The target was a LAGLIDADG domain-containing homing endonuclease protein from Calditrichota, possibly just one domain of it. Binding in this account was predicted by computation, as were all structures, and none of it is an experimental finding.

Target sequence: MTQEQKLQKLIALLESYNIPVKSDRGNFRGGLVRYRDAYYFYMNRKLDVDAKIRLIEREFKNWPLESEEGQRVLQQLLEQPVS

The binder was a nanobody of 122 residues. Both chains are numbered sequentially, without an antibody numbering scheme.

Starting nanobody: QVQLVETGGGLVQAGGSLRLSCAASGNISSFKLLGWYRQAPGKQRELVAAILSKGVTIYADSVQGRFTISRDNAKNAVYLQMNSLTPEDTAVYFCNAYQPAPSISGKSYNYWGQGTQVTVSS

Predicted structure:
Amino acid sequence: MTQEQKLQKLIALLESYNIPVKSDRGNFRGGLVRYRDAYYFYMNRKLDVDAKIRLIEREFKNWPLESEEGQRVLQQLLEQPVS
Amino acid sequence: QVQLVETGGGLVQAGGSLRLSCAASGNISSFKLLGWYRQAPGKQRELVAAILSKGVTIYADSVQGRFTISRDNAKNAVYLQMNSLTPEDTAVYFCNAYQPAPSISGKSYNYWGQGTQVTVSS
């Protein structure tokens, strides 16, 4: 699996939990943002693929997932080898 | 409330194939995380395969390239095509469907089937 494929699967998982992923410009890196009654995941457009993956990994500890199944899918994705 | 029923398990010779089906009693088109898990005796239940948003699929390393997960929203069904089976694939296979809450204050739903036994003989 390529790094780009891994990133796209991680984005799909966030969206599977009703967490839209947004790319934006600015003086920030990104992360999970709570706005009103929803979560959003923001990533700075200038981050490369590996940095975007690391950003999602870092937020894993604070992930608002309620299901152990979603957490297992995330764990599987983060641990899969890149080739 | 949704009920999931797995079928298609059984006894198969090593190298053989099986196709598991998971029939849902309700509409699964809104479910954003669908998956198959398995549990062998004395082991923890483990992820086999999942379908995520936009049809993106994920497989455990041990089944990558041999198993294929799919869904058919018109039939309210999730499938697992299992090829090149080995005795290590022997387990009870469970279907799972997850519907996330629409909002932080909303409610999520997580449904499991009863499981279907797959036994692979050497």

The site on the target comprised a helical stretch from Q8 to Y17, another from E69 to L77, and nearby loop and strand residues, including N18 and R34 to Y39. The nanobody's CDR2 lay across the helices, CDR1 met S16 to N18, and CDR3 reached toward D37, while framework residues faced E69, V73 and Q76. Each design was compared with the parent sequence, meaning the best one found up to that point. Mutations always refer to the nanobody.

## Design 1: N96D

The N96D variant showed far poorer predicted binding and was discarded. N96, in CDR3, had only grazed target E69. The variant could not be placed reliably on the target, so its contacts were unknown, but repulsion between the new carboxylate and E69 was a plausible cause.

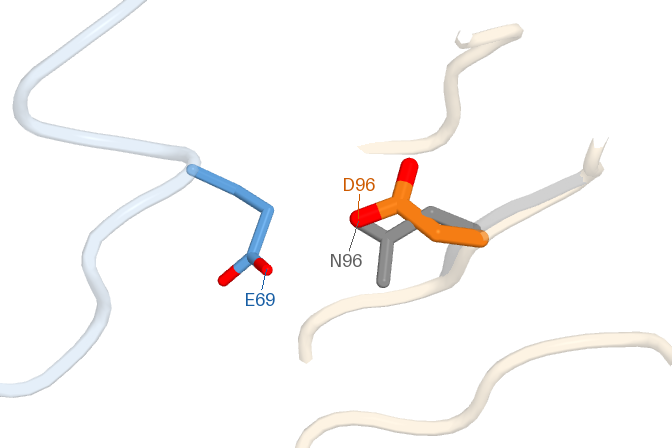
N96D laid onto the parent's pose near target E69, with the old side chain in gray, the new one in orange and target residues in blue. Here and below, any dashes link polar atoms that lie close in one sampled model; only those that persist from model to model count as bonds in the text.

## Design 2: Y98A

With Y98A, the nanobody was predicted to bind about as tightly as the parent sequence, which was retained. The CDR3 tyrosine had rested against target Y17, whereas alanine made no lasting contact. Nanobody L33 gained contact with target S16, and nanobody P100 traded packing against target N18 for a backbone hydrogen bond. The aromatic contact appeared dispensable.

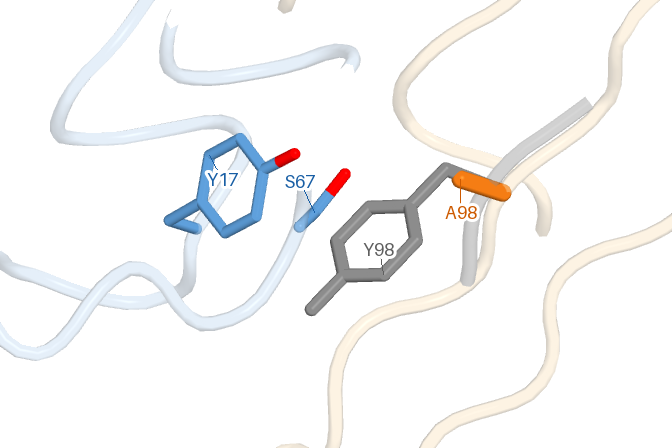
Y98A with target Y17 and S67.

## Design 3: S103I

Introduced into the parent sequence, S103I preserved predicted binding and was not adopted. The CDR3 serine had both touched and hydrogen-bonded to target D37. Isoleucine, lacking a hydroxyl, kept only the packing, while the nanobody's P100 backbone gained a bond to target N18. The serine's hydrogen bond seemed to contribute little overall.

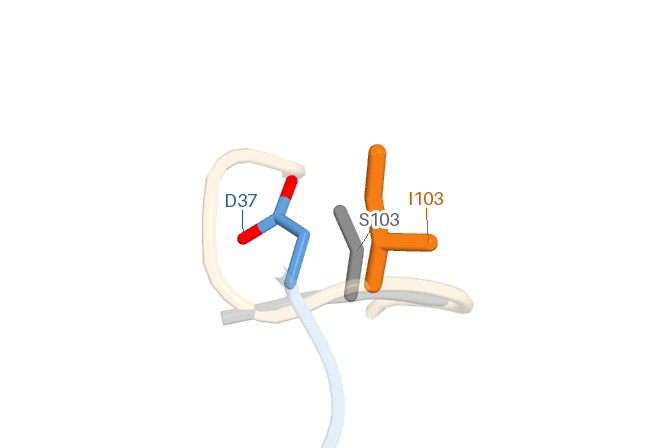
S103I beside target D37.

## Design 4: I58V

The I58V variant showed better predicted binding and became the parent sequence. In CDR2, isoleucine had contacted target K9 and L77. Valine, shorter by one carbon, lay against V73, Q76 and L77, and nanobody N96 moved closer to target E69. The smaller hydrophobic group may have seated better against this helix.

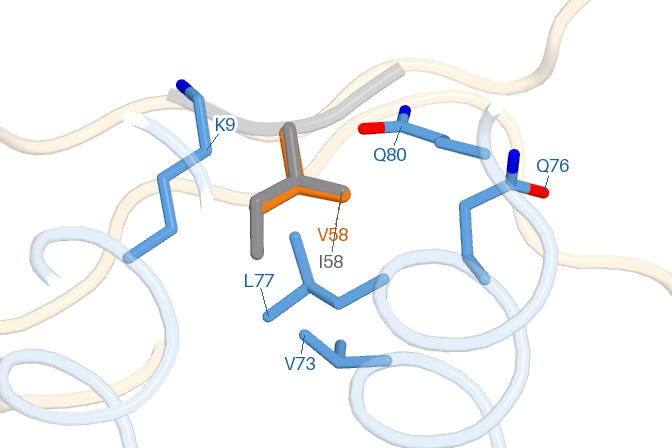
I58V among target K9, V73, Q76, L77 and Q80.

## Design 5: I104V

Carrying I104V, the nanobody was expected to bind about as tightly as its parent, and the mutation was left out. Both side chains at this CDR3 position nestled against target R34, D37, A38 and Y39, with the same backbone hydrogen bonding to D37. Valine apparently supplied enough hydrophobic surface.

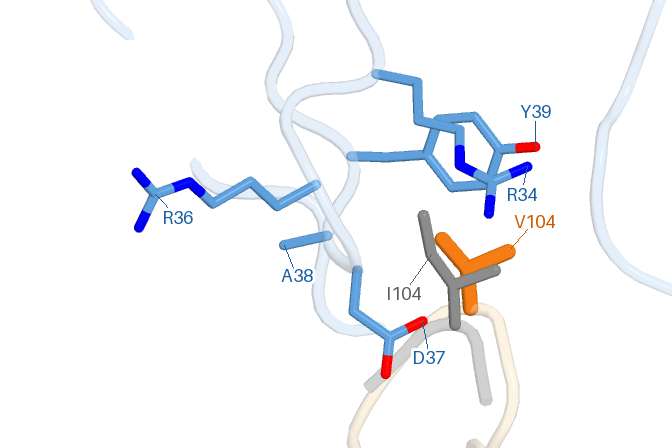
I104V with target R34 and R36 to Y39.

## Design 6: L52W

The L52W mutation greatly loosened predicted binding and was rejected. This CDR2 leucine had fitted against target A12, L13 and V73, a nonpolar patch spanning both helical stretches. No dependable binding arrangement emerged with tryptophan, whose rigid double ring was probably too large for the space.

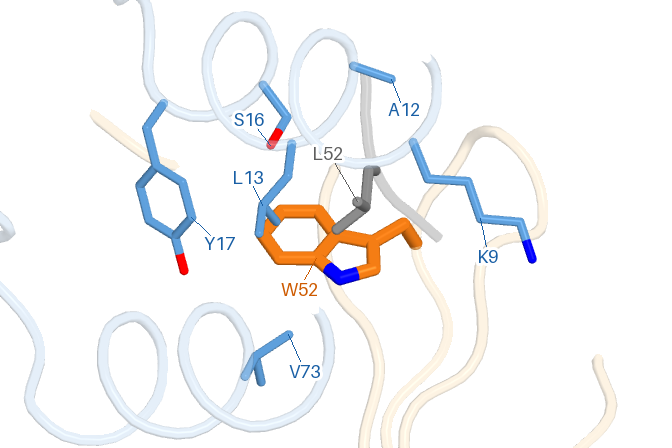
L52W with target K9, A12, L13, S16, Y17 and V73.

## Design 7: K32L and A50F

The variant combining K32L and A50F showed far poorer predicted binding and was dropped. K32, in CDR1, had leaned on target S16, bonded to it through the backbone and hydrogen-bonded to N18. A50, in CDR2, had just reached target V73. The variant's position on the target was uncertain. Either losing a polar side chain or forcing in a ring could have been responsible.

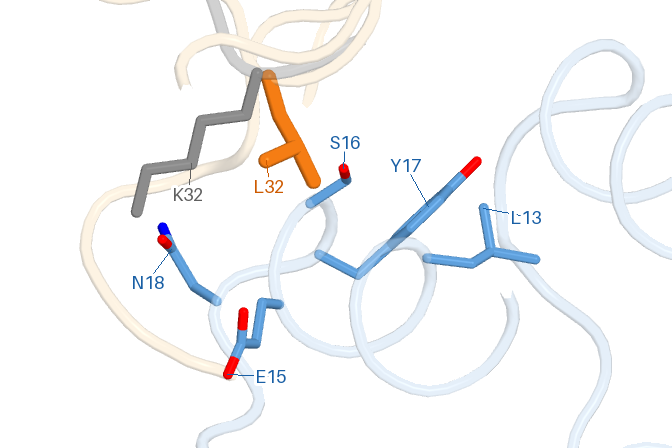
K32L laid onto the parent's pose, with target L13 and E15 to N18.

## Design 8: L52I and S103P

With L52I and S103P, the nanobody was predicted to bind less tightly, so the parent sequence stood. Isoleucine kept leucine's contacts with target A12 and L13 but lost V73. Proline lost the hydrogen bond to target D37 and scarcely reached it. Nanobody K32 also lost its bonds to target S16 and N18. Altered branching at 52 or a constrained backbone at 103 might have explained the decline.

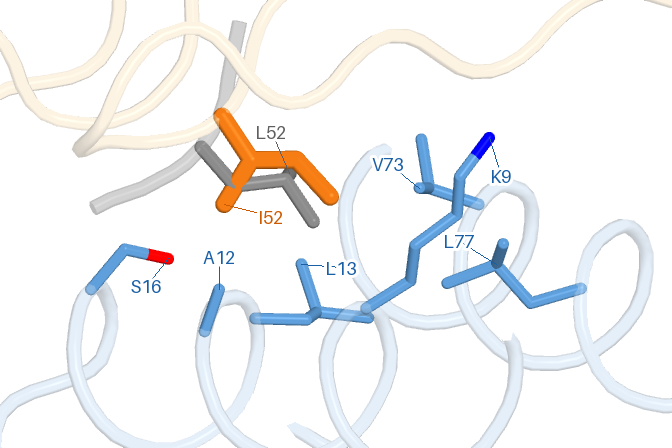
L52I with target K9, A12, L13, S16, V73 and L77.

## Design 9: S53V

Built into the parent sequence, S53V tightened predicted binding and was carried forward alongside I58V. Like serine, valine at this CDR2 position touched target A12, E15 and S16 and made a backbone hydrogen bond to S16. No new partner explained the gain, and nanobody L52 even lost contact with target V73. Valine may have covered the same helical surface more fully with nonpolar atoms.

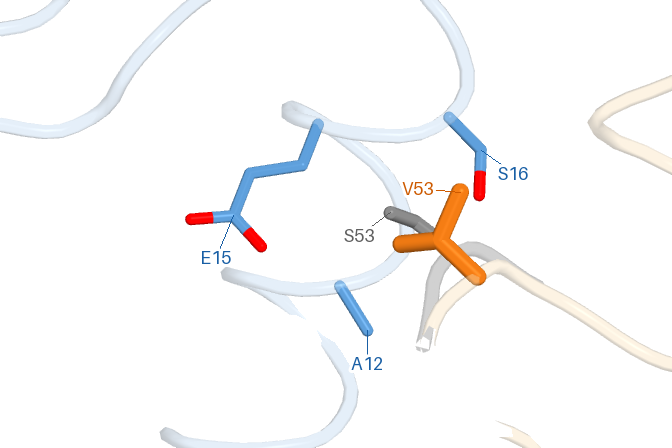
S53V against target A12, E15 and S16.

## Design 10: S103K

The S103K variant showed essentially unchanged predicted binding and was not kept. Lysine touched target D37 but lost serine's hydrogen bond and formed no salt bridge. Placing opposite charges near each other was evidently not enough to create a useful interaction.

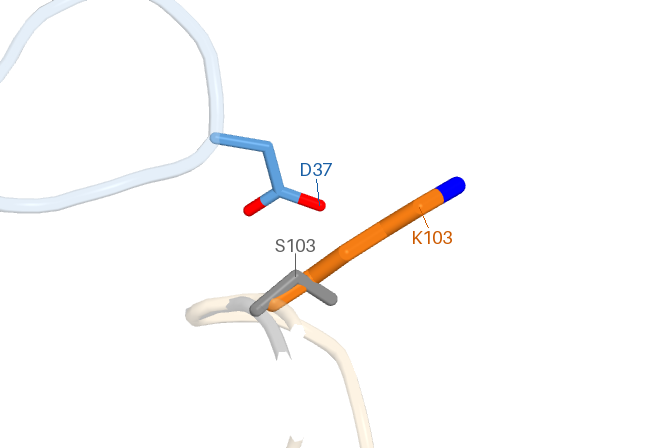
S103K beside target D37.

## Design 11: V53I and Y59F

Bearing V53I and Y59F, the nanobody was predicted to bind about as tightly as the parent sequence, which remained in place. Isoleucine reproduced valine's contacts with target A12, E15 and S16. At CDR2 position 59, the hydrogen bond to target Q80 came from the backbone and survived removal of the hydroxyl. Some neighboring contacts lapsed, including the salt bridge from nanobody K54 to target E15, without a clear net cost.

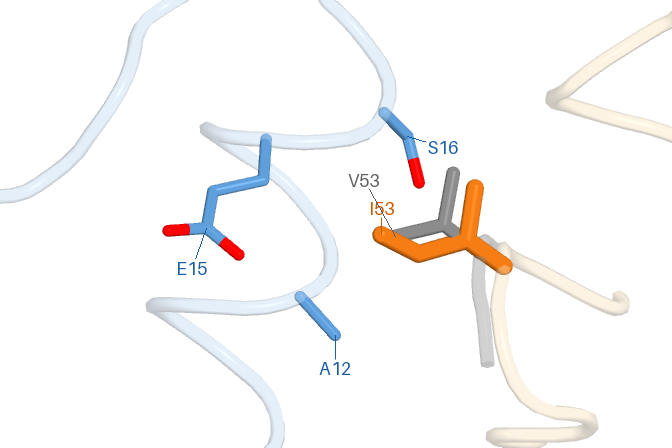
V53I against target A12, E15 and S16.

## Design 12: V56D and A101S

Together, V56D and A101S greatly weakened predicted binding, and neither was retained. Aspartate in CDR2 still contacted target K9 and A12, and serine in CDR3 kept the backbone bond to target N18. The salt bridge from nanobody K54 to target E15 disappeared, although Design 11 had tolerated that loss. Partly burying a carboxylate against A12 was a plausible penalty, but the mutations were not tested separately.

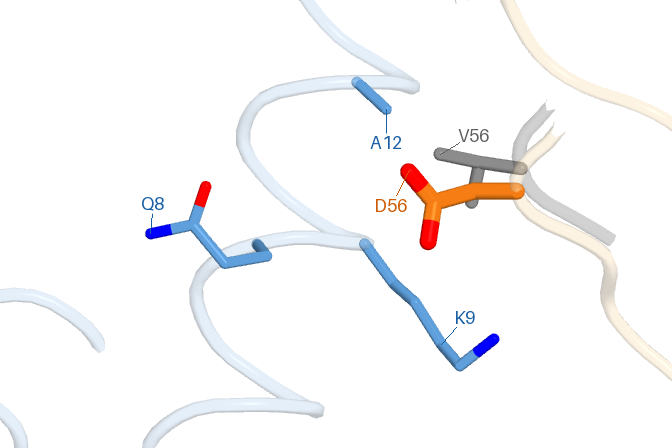
V56D with target Q8, K9 and A12.

## Design 13: Y98M

The Y98M variant showed much the same predicted binding and was set aside. Methionine gave up the contact with target Y17 and only brushed E66 and S67. As with alanine, the interface appeared to manage without a ring here.

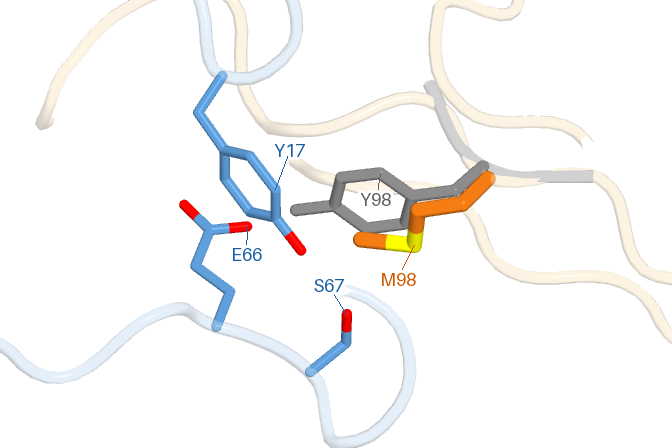
Y98M with target Y17, E66 and S67.

## Design 14: V58I and N96Y

With V58I and N96Y, the nanobody was predicted to bind more tightly, and this became the parent sequence, still carrying S53V. The restored isoleucine returned to target K9 and L77, leaving V73 and Q76. Tyrosine, like asparagine, hardly reached target E69.

Elsewhere, nanobody Y37 gained a hydrogen bond to target E69, and the nanobody's P102 backbone gained one to target N18. Nanobody D61 shifted from target Q76 to Q80, and nanobody K32 lost its bond to N18. The benefit may have come from this broader adjustment and could not be assigned to either mutation alone.

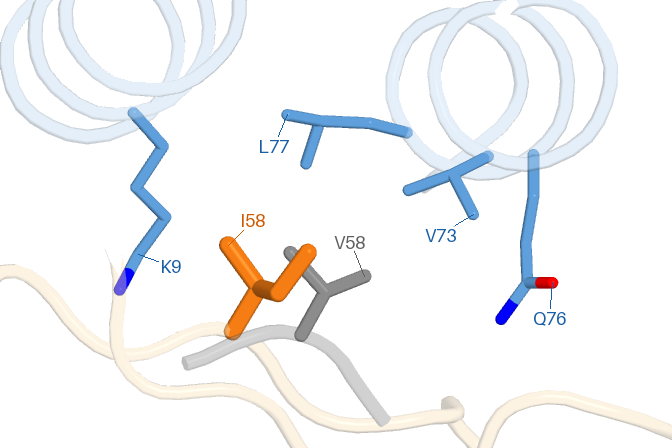
V58I with target K9, V73, Q76 and L77.

## Design 15: L52F

Placed in the parent sequence, L52F sharply loosened predicted binding and was discarded. Phenylalanine touched target A12, L13 and S16, as leucine had in this parent. However, nanobody L33 lost target Y17, V53 lost target E15, and Y37 lost its hydrogen bond to target E69. Considered with L52W, this suggested that a bulky ring pushed neighboring residues off the target.

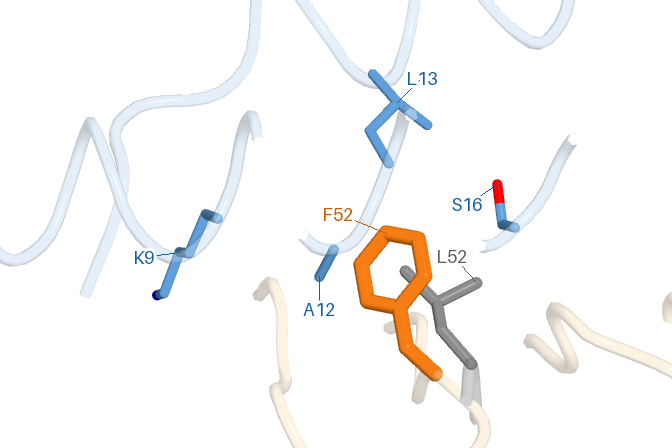
L52F with target K9, A12, L13 and S16.

## Design 16: Y98V and P102T

The variant with Y98V and P102T showed poorer predicted binding and was not pursued. Valine maintained contact with target Y17, but threonine lost the backbone bond to target N18 and made only a glancing contact. Other nanobody residues, K32 and P100, gained bonds to N18. Earlier tolerance at position 98 cast suspicion on losing the CDR3 proline, without proving it responsible.

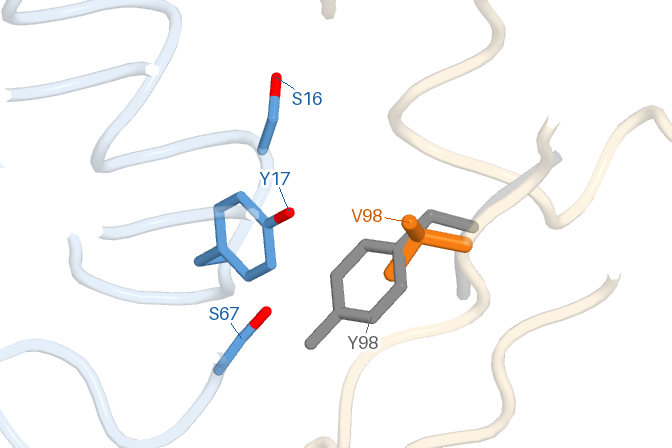
Y98V with target S16, Y17 and S67.

## Design 17: I104L

The nanobody containing I104L was expected to bind about as tightly as the parent sequence, which was kept. Leucine preserved the packing against target R34, D37, A38 and Y39 and the backbone bonding to D37. Like the valine result, this implied that exact aliphatic shape mattered little here.

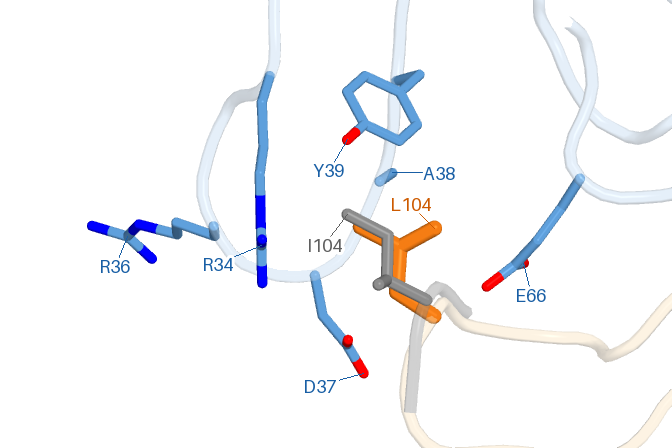
I104L with target R34, R36 to Y39 and E66.

## Design 18: P100Q

The P100Q mutation loosened predicted binding and was rejected. Glutamine retained this CDR3 proline's contacts with target Y17 and N18 and added a backbone bond to N18, to which nanobody K32 also bonded again. The contacts therefore did not explain the loss. Proline may have helped by restraining the loop in a suitable shape.

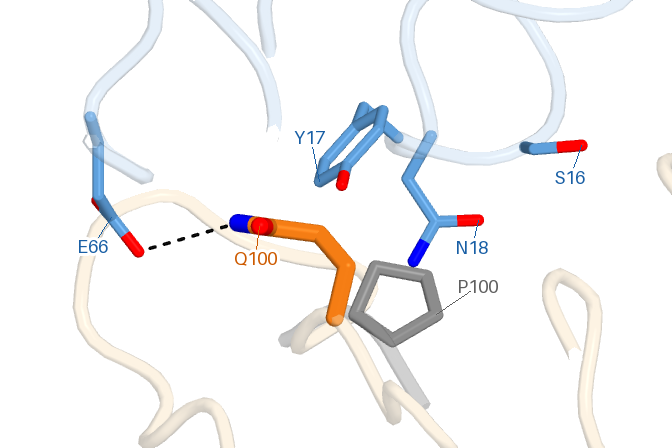
P100Q with target S16, Y17, N18 and E66.

## Design 19: P100E

The P100E variant showed far poorer predicted binding and was not adopted. Glutamate still lay against target Y17 and N18, but nanobody Y37 lost its bond to target E69, K54 its salt bridge to target E15, and I58 its contact with target K9. Since glutamate fared worse than the similarly sized glutamine, negative charge near target E66 may have compounded the loss of proline.

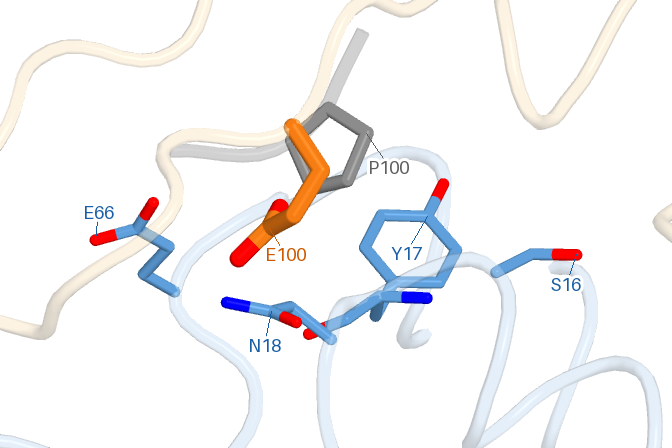
P100E with target S16, Y17, N18 and E66.

## The resulting nanobody

Design 14 was the best overall. It differed from the start by S53V and N96Y, position 58 having returned to isoleucine. Its predicted binding was far better than the starting nanobody's, and its interface was modelled with confidence.

Final sequence: QVQLVETGGGLVQAGGSLRLSCAASGNISSFKLLGWYRQAPGKQRELVAAILVKGVTIYADSVQGRFTISRDNAKNAVYLQMNSLTPEDTAVYFCYAYQPAPSISGKSYNYWGQGTQVTVSS

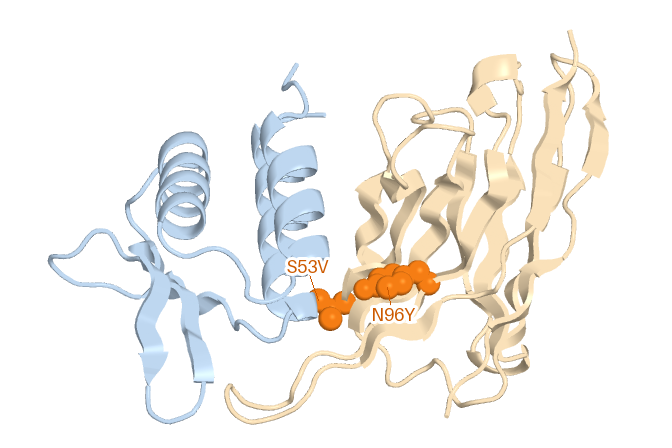
The final complex, with the target in pale blue, the nanobody in pale orange and the side chains that differ from the start as orange spheres.

## What the predictions favored

On the target's helical face, the predictions favored compact aliphatic side chains in CDR2: leucine at 52 against A12 and L13, valine or possibly isoleucine at 53 against A12, E15 and S16, and isoleucine or valine at 58 against L77, depending on the surrounding sequence. Valine at 56 was best left in place. Tyrosine at 96 was favored in combination with I58.

In CDR3, the predictions favored proline at 100 beside target Y17 and N18, and less certainly at 102. Position 104 accepted isoleucine, valine or leucine against target R34 to Y39, with its backbone bonded to D37. Positions 98 and 103 tolerated varied side chains. Nanobody K32 against target S16 and Y37 against target E69 also supported the modelled interface, though neither was tested alone.

The changes to avoid were aromatic rings at 52 and acidic residues at 96 or 100, near the target's glutamates. Aspartate at 56 and the K32L and A50F mutations also warranted caution, although the evidence against them came only from paired changes.